The target is a sulfotransferase family protein from Brevibacillus.

Target sequence: MQNEPLLLFLHIPKTAGTSINQMLMDEYKREEIAFLHGEGGWSTEKLVALCNHPNPSLRIVSGHFPYGIHELITRPVRYCTFVRNPFELVLSVFFFLLRNPSIPTYERISGMSFAQFVQADELDFLTSNLQTRYLSGNPQGFTHQSVMAYYTWKPGDYEPDLHRAKAHLASFSFVGITEWSNRCFPAMRKQLGWSSSEKVYLENVTPNRMAIEEVDPVTMQLLYQKNQLDLQLYSYAQELFLQRFSG

Starting minibinder sequence: MSIAFAVPKYAVYVLLFDVPDELFDKLAHLKMSDILDDPSLSPSEKAKRVVDRVLKVVSGFDGMEVTVTPFPLDEGGNVTTVILIRRRRHR

A model of the two together, with the target as the first chain:
Amino acid sequence: MQNEPLLLFLHIPKTAGTSINQMLMDEYKREEIAFLHGEGGWSTEKLVALCNHPNPSLRIVSGHFPYGIHELITRPVRYCTFVRNPFELVLSVFFFLLRNPSIPTYERISGMSFAQFVQADELDFLTSNLQTRYLSGNPQGFTHQSVMAYYTWKPGDYEPDLHRAKAHLASFSFVGITEWSNRCFPAMRKQLGWSSSEKVYLENVTPNRMAIEEVDPVTMQLLYQKNQLDLQLYSYAQELFLQRFSG
Amino acid sequence: MSIAFAVPKYAVYVLLFDVPDELFDKLAHLKMSDILDDPSLSPSEKAKRVVDRVLKVVSGFDGMEVTVTPFPLDEGGNVTTVILIRRRRHR
Repeated sequence: MQNEPLLLFLHIPKTAGTSINQMLMDEYKREEIAFLHGEGGWSTEKLVALCNHPNPSLRIVSGHFPYGIHELITRPVRYCTFVRNPFELVLSVFFFLLRNPSIPTYERISGMSFAQFVQADELDFLTSNLQTRYLSGNPQGFTHQSVMAYYTWKPGDYEPDLHRAKAHLASFSFVGITEWSNRCFPAMRKQLGWSSSEKVYLENVTPNRMAIEEVDPVTMQLLYQKNQLDLQLYSYAQELFLQRFSG
Repeated sequence: MSIAFAVPKYAVYVLLFDVPDELFDKLAHLKMSDILDDPSLSPSEKAKRVVDRVLKVVSGFDGMEVTVTPFPLDEGGNVTTVILIRRRRHR
């Protein structure tokens, strides 16, 4: 087959997962893809064994893992990711959790308004600089526990580091912008050598939920205060895309 | 769609809904470093000038509705402004 680096798609939750998963399934055979979701059949140990196998069929891993998983992988890797407007991200997380009663976080938030969700400091792991934390990764090193699902991640984990996150993004093979998916998907296909399909993906799937312009000013100010690093990261990712892929 | 112009203590966020591709492209490529890197400007002065520059670009496009929502200075002295741009609705 191919001697290419393993593609690590760092899938920050709610940044374009449905469209990305569909593209992966169109471009790769099922045995070439691993989706790292939760702790079930895709434990860190199993993933590492698959990635490090002497005759790997695996060409891509996609999942909710922070930067640094490559530290457990012995073959060459490259990263891709998408970042999202953090206000839209937090909104999307809230309504996603409300639609999914089986997720452990549901019971903690099921009676909350969006304003209460943002106000709850014990939920900062969902509402505050999530993307910067994922992309900066743990400065003390990646561990098997670093792969825990983001909704089981607890307060007191490592602090987000904007400088590290920017440096990591600059090293990625592709960085996309969720809100620019109509430009980013074709650019990603070209960058990764994927087919030049004209297939349209559902990049703008809007749940039946509150729109960002309906959020009250007090809650918007709190979102800003809690997401200052993610807003700067988002602006940086936009600059990266324009510098490298538009043109 | 959204575009951010963000530095420490100051951010302007442009939210774009159903706008022409040309408008999006002009806004996304808008240069702001002369404002953002000017040490003589306060965060509020930077925000005002960024907003004015965005609005000037939008003024070249017919049928656009613009809503500017400035947010008060937070306890850390930060300034945030949201600019919503969309097609003007009938009546």

All structures and binding outcomes described here are computed predictions, not measurements.

## Trial 1: binder Tyr13

What does p.Tyr13Leu do in the binder's second strand?

It is predicted to boost binding greatly, and the variant becomes the running best. Tyrosine rests against target Phe87; leucine keeps that contact and also reaches target Asn85. A smaller, nonaromatic hydrophobic side chain may fit more comfortably beside the phenyl ring.

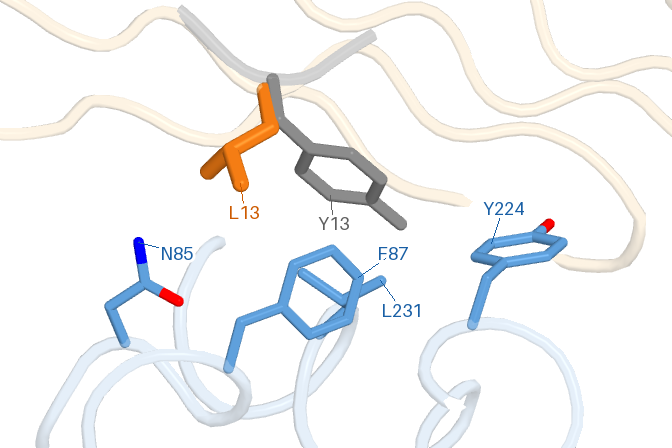
The p.Tyr13Leu site, with the old side chain gray, the new one orange, and target Asn85, Phe87, Tyr224 and Leu231 blue. These views use one predicted model apiece and draw its polar contacts as dashes; a bond that most other predictions lack is treated as absent in the text.

## Trial 2: binder Ala4

How does p.Ala4Ser, in the first strand, compare with the running best?

The variant is a much poorer predicted binder. Alanine nestles against target Tyr234 and Ser235 while its backbone hydrogen-bonds to Ser235 and Gln238. With serine, the binder cannot be placed reliably, perhaps because a hydroxyl is costly to bury here.

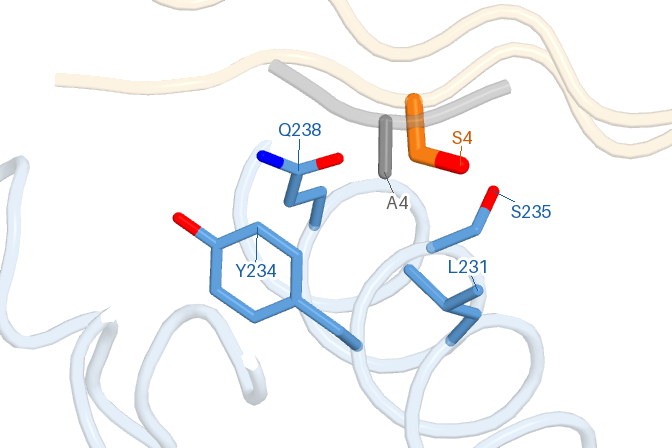
The p.Ala4Ser site beside target Leu231, Tyr234, Ser235 and Gln238.

## Trial 3: binder Ala6

What happens when p.Ala6Glu adds a charge to the same strand?

Binding is predicted to diminish sharply. Alanine's methyl group lies against target Leu231 and Gln232, whereas the glutamate variant has no dependable docking position. Either its length or its charge could be responsible.

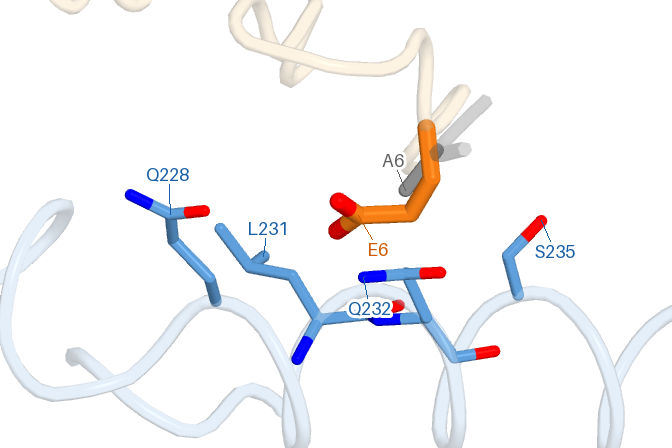
The p.Ala6Glu variant overlaid on the earlier pose, near target Gln228, Leu231, Gln232 and Ser235.

## Trial 4: binder Ala6

How does an aromatic ring fare there, with p.Ala6Phe?

It is expected to hurt badly. Phenylalanine touches target Gln232 but loses Leu231. Binder Pro8 also parts from target Gln232, and binder Leu13 from target Asn85. The ring seems too bulky to let the strand sit close.

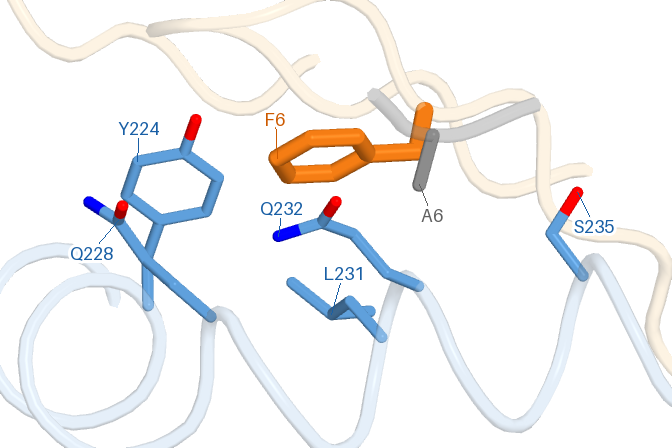
The p.Ala6Phe site with target Tyr224, Gln228, Leu231, Gln232 and Ser235.

## Trial 5: binder Pro8

What follows from p.Pro8Asp, in the loop after the first strand?

Predicted binding is about the same, so proline stays. Its packing against target Gln232 gives way to a backbone hydrogen bond with that residue. Binder Ala6 and Leu73 gain backbone bonds to the target, while binder Ala6 and Leu13 lose some packing. These changes may cancel out.

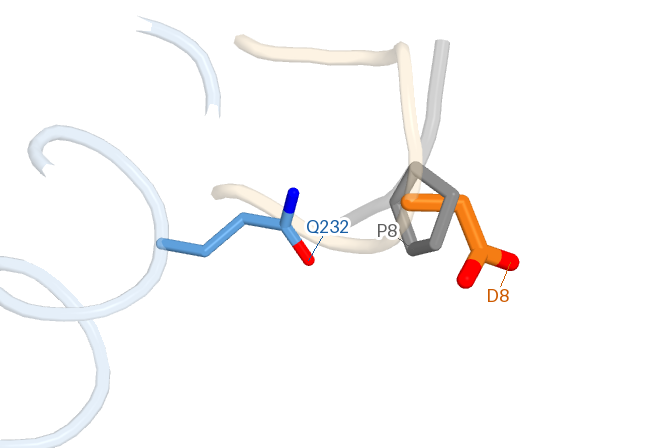
The p.Pro8Asp site next to target Gln232.

## Trial 6: binder Phe17

What is the effect of p.Phe17Asn in the second strand?

This variant is expected to be a far weaker binder. Phenylalanine only grazes target Glu213; asparagine meets target Glu179 in a shifted pose. New contacts form, but binder Ser2 loses its hydrogen bond to target Asn85 and its backbone bonds to target Trp180 and Tyr234. The ring may support the binder's own structure.

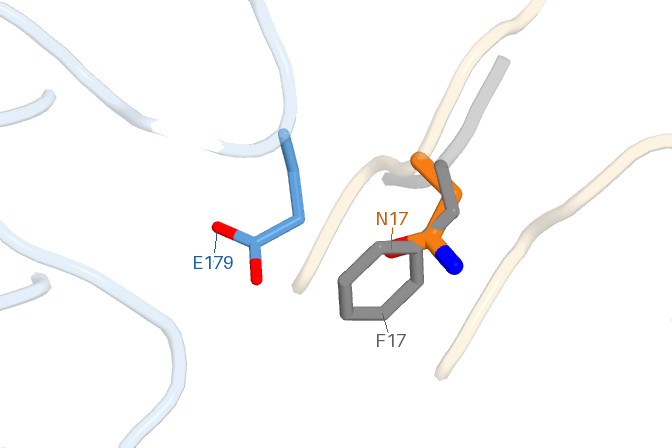
The p.Phe17Asn site near target Glu179, with the old binder overlaid on the new pose.

## Trial 7: binder Ser2

How does the first strand respond to p.Ser2Leu?

The substitution is predicted to diminish binding greatly. Serine's hydroxyl hydrogen-bonds to target Asn85 and Tyr234, which leucine can only lean against. Backbone bonds to target Trp180 and Tyr234 survive, but the one to Gln238 goes. This spot appears to need a small polar group.

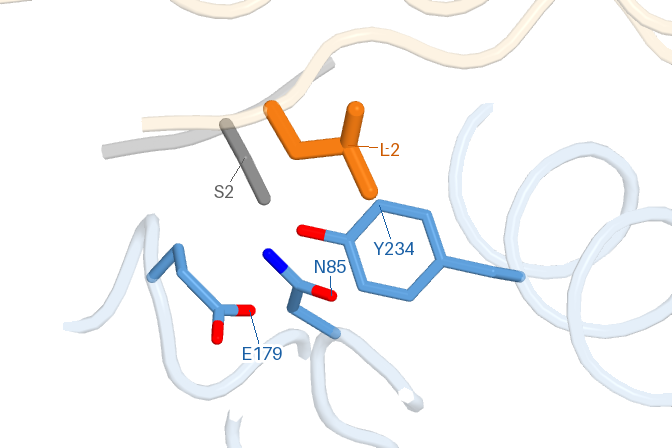
The p.Ser2Leu site among target Asn85, Glu179 and Tyr234.

## Trial 8: binder Lys9

What comes of removing a loop charge with p.Lys9Leu?

The result is a much poorer predicted binder. Lysine just brushes target Tyr224 and Gln228, and leucine makes no lasting contact. Such faint contacts do not explain so large a drop.

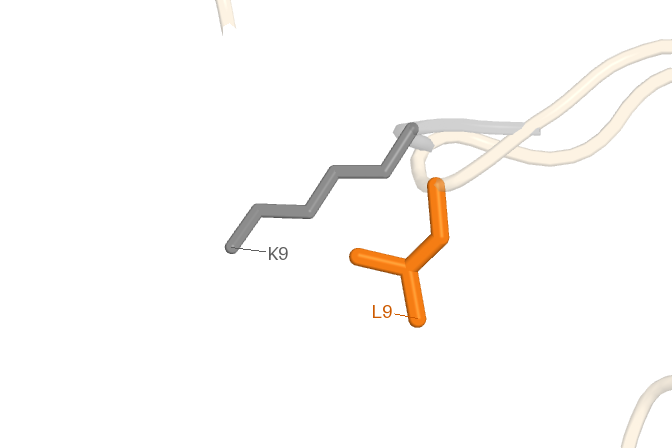
The p.Lys9Leu site, with the old binder overlaid on the new pose and no target residue near enough to draw.

## Trial 9: binder Met1

What does p.Met1Trp do at the start of the chain?

It leaves predicted binding essentially level and is not kept. Methionine skims target Glu179, Asn182 and Arg183, and tryptophan likewise skims Glu179 and Arg183. Although binder Ser2 gains some packing, the large ring apparently finds little surface to cover.

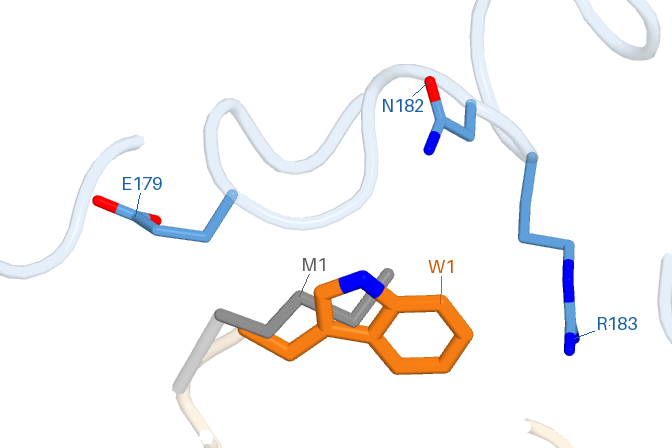
The p.Met1Trp site by target Glu179, Asn182 and Arg183.

## Trial 10: binder Ile3

Where does p.Ile3His, in the first strand, leave the design?

It is expected to be a much weaker binder. Isoleucine hardly reaches target Trp180 and Gln238, yet with histidine no trustworthy pose emerges. Direct contacts do not account for this; possibly the branched, hydrophobic isoleucine steadies the strand.

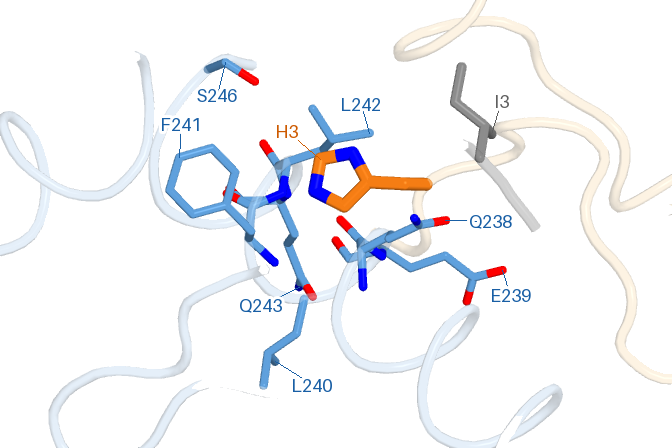
The p.Ile3His variant overlaid on the earlier pose, near target Gln238 through Gln243 and Ser246.

## Trial 11: binder Thr80

How does p.Thr80Met fare in the fourth strand?

It is expected to help, and it joins Leu13 in the running best. Threonine touches only target Tyr224, while methionine also reaches Phe87 and Met220. Its long, flexible side chain plausibly fills this hydrophobic patch. Binder Ala6 and Val79 gain backbone bonds to target Ser235 and Tyr224, respectively, though binder Tyr10 loses its bond to Tyr224 and binder Leu13 leaves target Asn85.

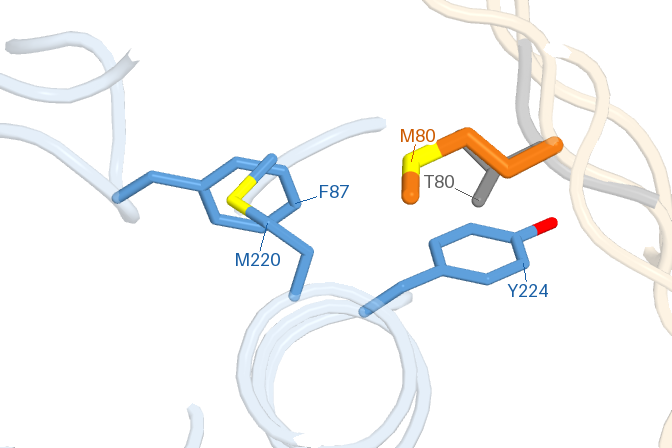
The p.Thr80Met site with target Phe87, Met220 and Tyr224.

## Trial 12: binder Val79

What about the neighboring substitution, p.Val79Phe?

Predicted binding scarcely moves, and valine remains. Either residue bonds to target Tyr224 through its backbone, which may explain why the side chain matters little. Binder Leu73 and Asn78 gain contacts, while binder Pro72 loses packing against target Gln221.

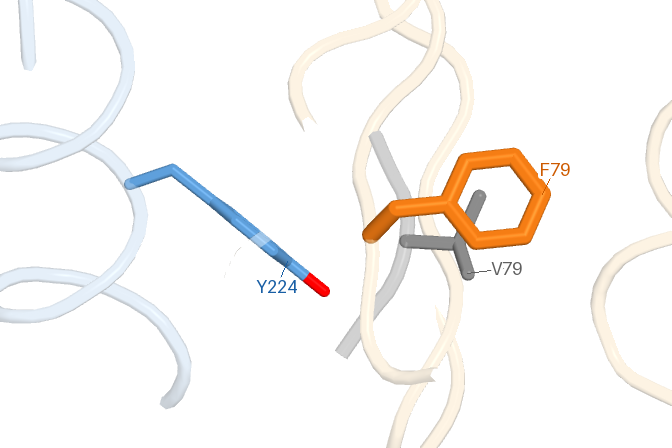
The p.Val79Phe site beside target Tyr224.

## Trial 13: binder Ala4

With Met80 now in the binder, what does p.Ala4Ser do?

It is again predicted to diminish binding steeply. Serine only grazes target Leu231, Ser235 and Gln238, giving up alanine's close packing and backbone bonds. Binder Ala6 also loses its bond to target Ser235, suggesting that the strand sits less snugly.

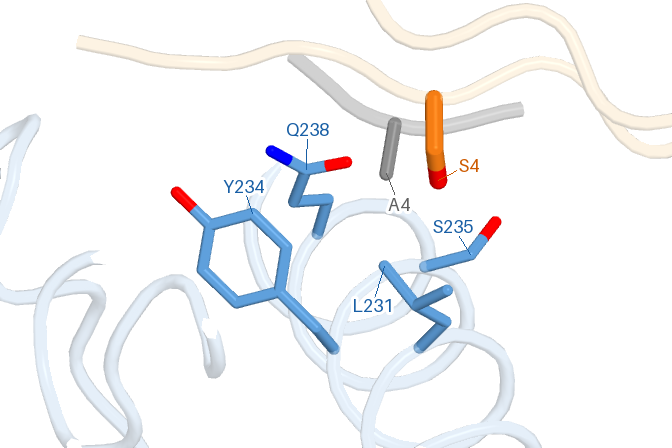
The p.Ala4Ser site with target Leu231, Tyr234, Ser235 and Gln238.

## Trial 14: binder Leu13

How does an unbranched side chain compare, with p.Leu13Met?

The two are comparable predicted binders, so leucine is retained. Methionine keeps the contact with target Phe87 and adds Asn85, while binder Phe71 loses target Gln221. This fits a preference for nonaromatic hydrophobic residues, with some freedom of shape.

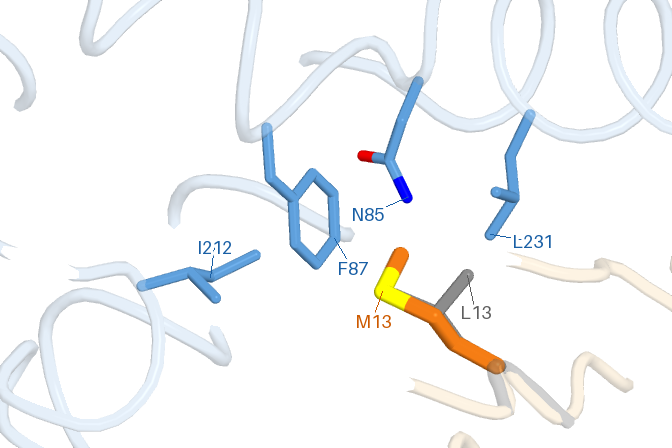
The p.Leu13Met site among target Asn85, Phe87, Ile212 and Leu231.

## Trial 15: binder Pro8

What does the loop make of p.Pro8Ile?

The substitution is expected to hurt severely. Proline rests on target Gln232, but the isoleucine variant has no reliable placement. Since aspartate is tolerated, loop shape may be the issue: proline and aspartate both suit turns, whereas isoleucine prefers extended strands.

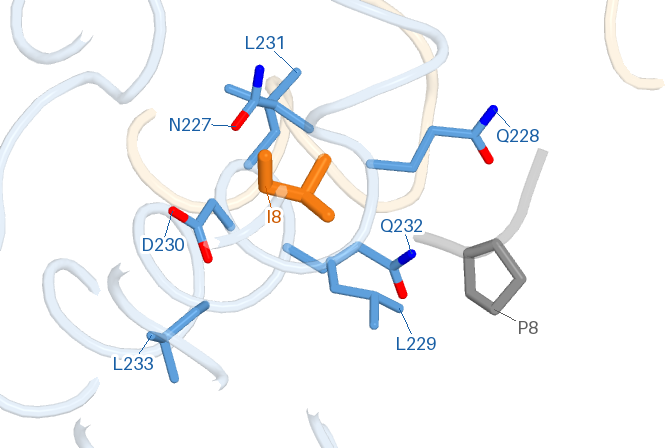
The p.Pro8Ile variant overlaid on the earlier pose, beside target Asn227 through Leu233.

## Trial 16: binder Ala6

How does a neutral polar residue perform, with p.Ala6Gln?

A far weaker binder is expected. Glutamine still touches target Leu231 and Gln232, but the backbone bond to Ser235 disappears, and binder Pro8, Pro72 and Asn78 lose packing. With charged, aromatic and neutral polar replacements all faring badly, size is the likeliest common cause.

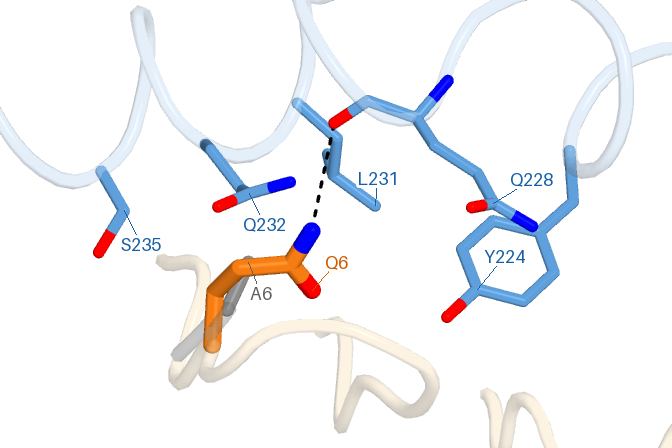
The p.Ala6Gln site near target Tyr224, Gln228, Leu231, Gln232 and Ser235.

## Trial 17: binder Ala4

What results from p.Ala4Thr in the first strand?

It gives a poorer predicted binder, though the drop is smaller than with serine. Threonine keeps the backbone bonds to target Ser235 and Gln238 and still touches Tyr234, but trades packing against Ser235 for Leu231. Binder Ser2 and Val79 lose backbone bonding, despite gains elsewhere. Threonine's methyl group and liking for strands may partly offset an unwelcome hydroxyl.

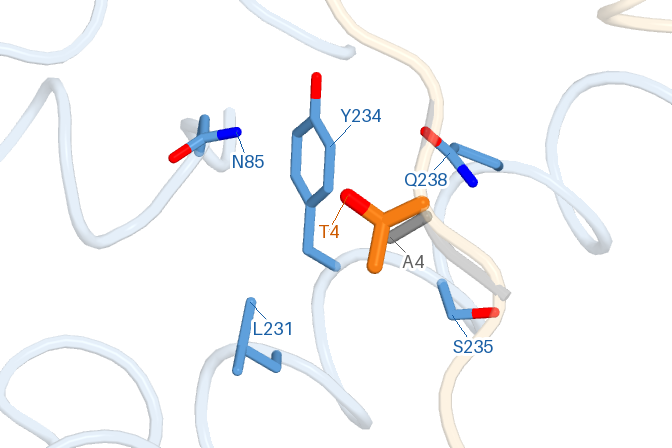
The p.Ala4Thr site with target Asn85, Leu231, Tyr234, Ser235 and Gln238.

## Trial 18: binder Asp25

What does p.Asp25Ser change in the binder's first helix?

Predicted binding holds roughly steady, and aspartate stays. Its salt bridge with target Arg183 is lost, as serine hardly reaches that residue. The ion pair apparently adds little, perhaps because water competes for both charges.

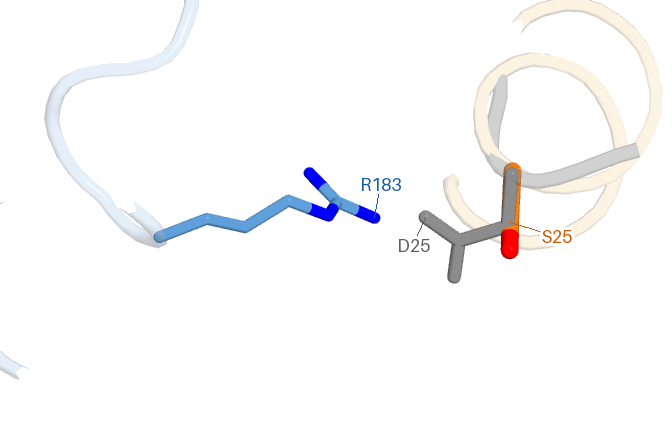
The p.Asp25Ser site next to target Arg183.

## What the predictions favor

The best design overall carries p.Tyr13Leu and p.Thr80Met and is expected to be a far stronger binder than the start.

Final sequence: MSIAFAVPKYAVLVLLFDVPDELFDKLAHLKMSDILDDPSLSPSEKAKRVVDRVLKVVSGFDGMEVTVTPFPLDEGGNVMTVILIRRRRHR

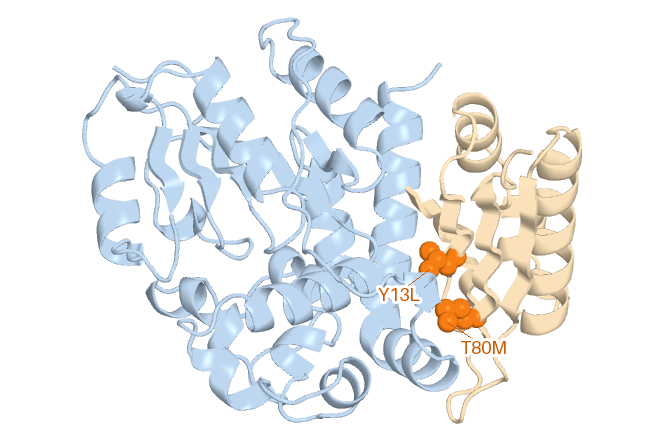
The final complex, with the target pale blue, the binder pale orange and the side chains that differ from the start as orange spheres.

The predictions favor a first strand that lies close along the target helix from Leu231 to Gln238, held by backbone hydrogen bonds and small side chains. On the binder, that means serine at position 2, bonding to target Asn85 and Tyr234, and alanine at positions 4 and 6. Leucine at 2, hydroxyl groups at 4 and larger residues at 6 are best avoided.

Around target Phe87, Met220 and Tyr224, they favor nonaromatic hydrophobic side chains: leucine or methionine at binder position 13, and methionine at 80. Binder Phe24 against target Trp180, Phe71 against target Pro217 and Met220, and Arg86 paired with target Glu213 extend the modelled interface, although no trial tests them.

Binder positions 1, 25 and 79 tolerate the substitutions tried, and position 8 accepts proline or aspartate but not isoleucine. Light contact does not make a residue free to change, however. Binder Ile3, Lys9 and Phe17 are worth keeping, since the replacement tried at each is predicted to diminish binding greatly.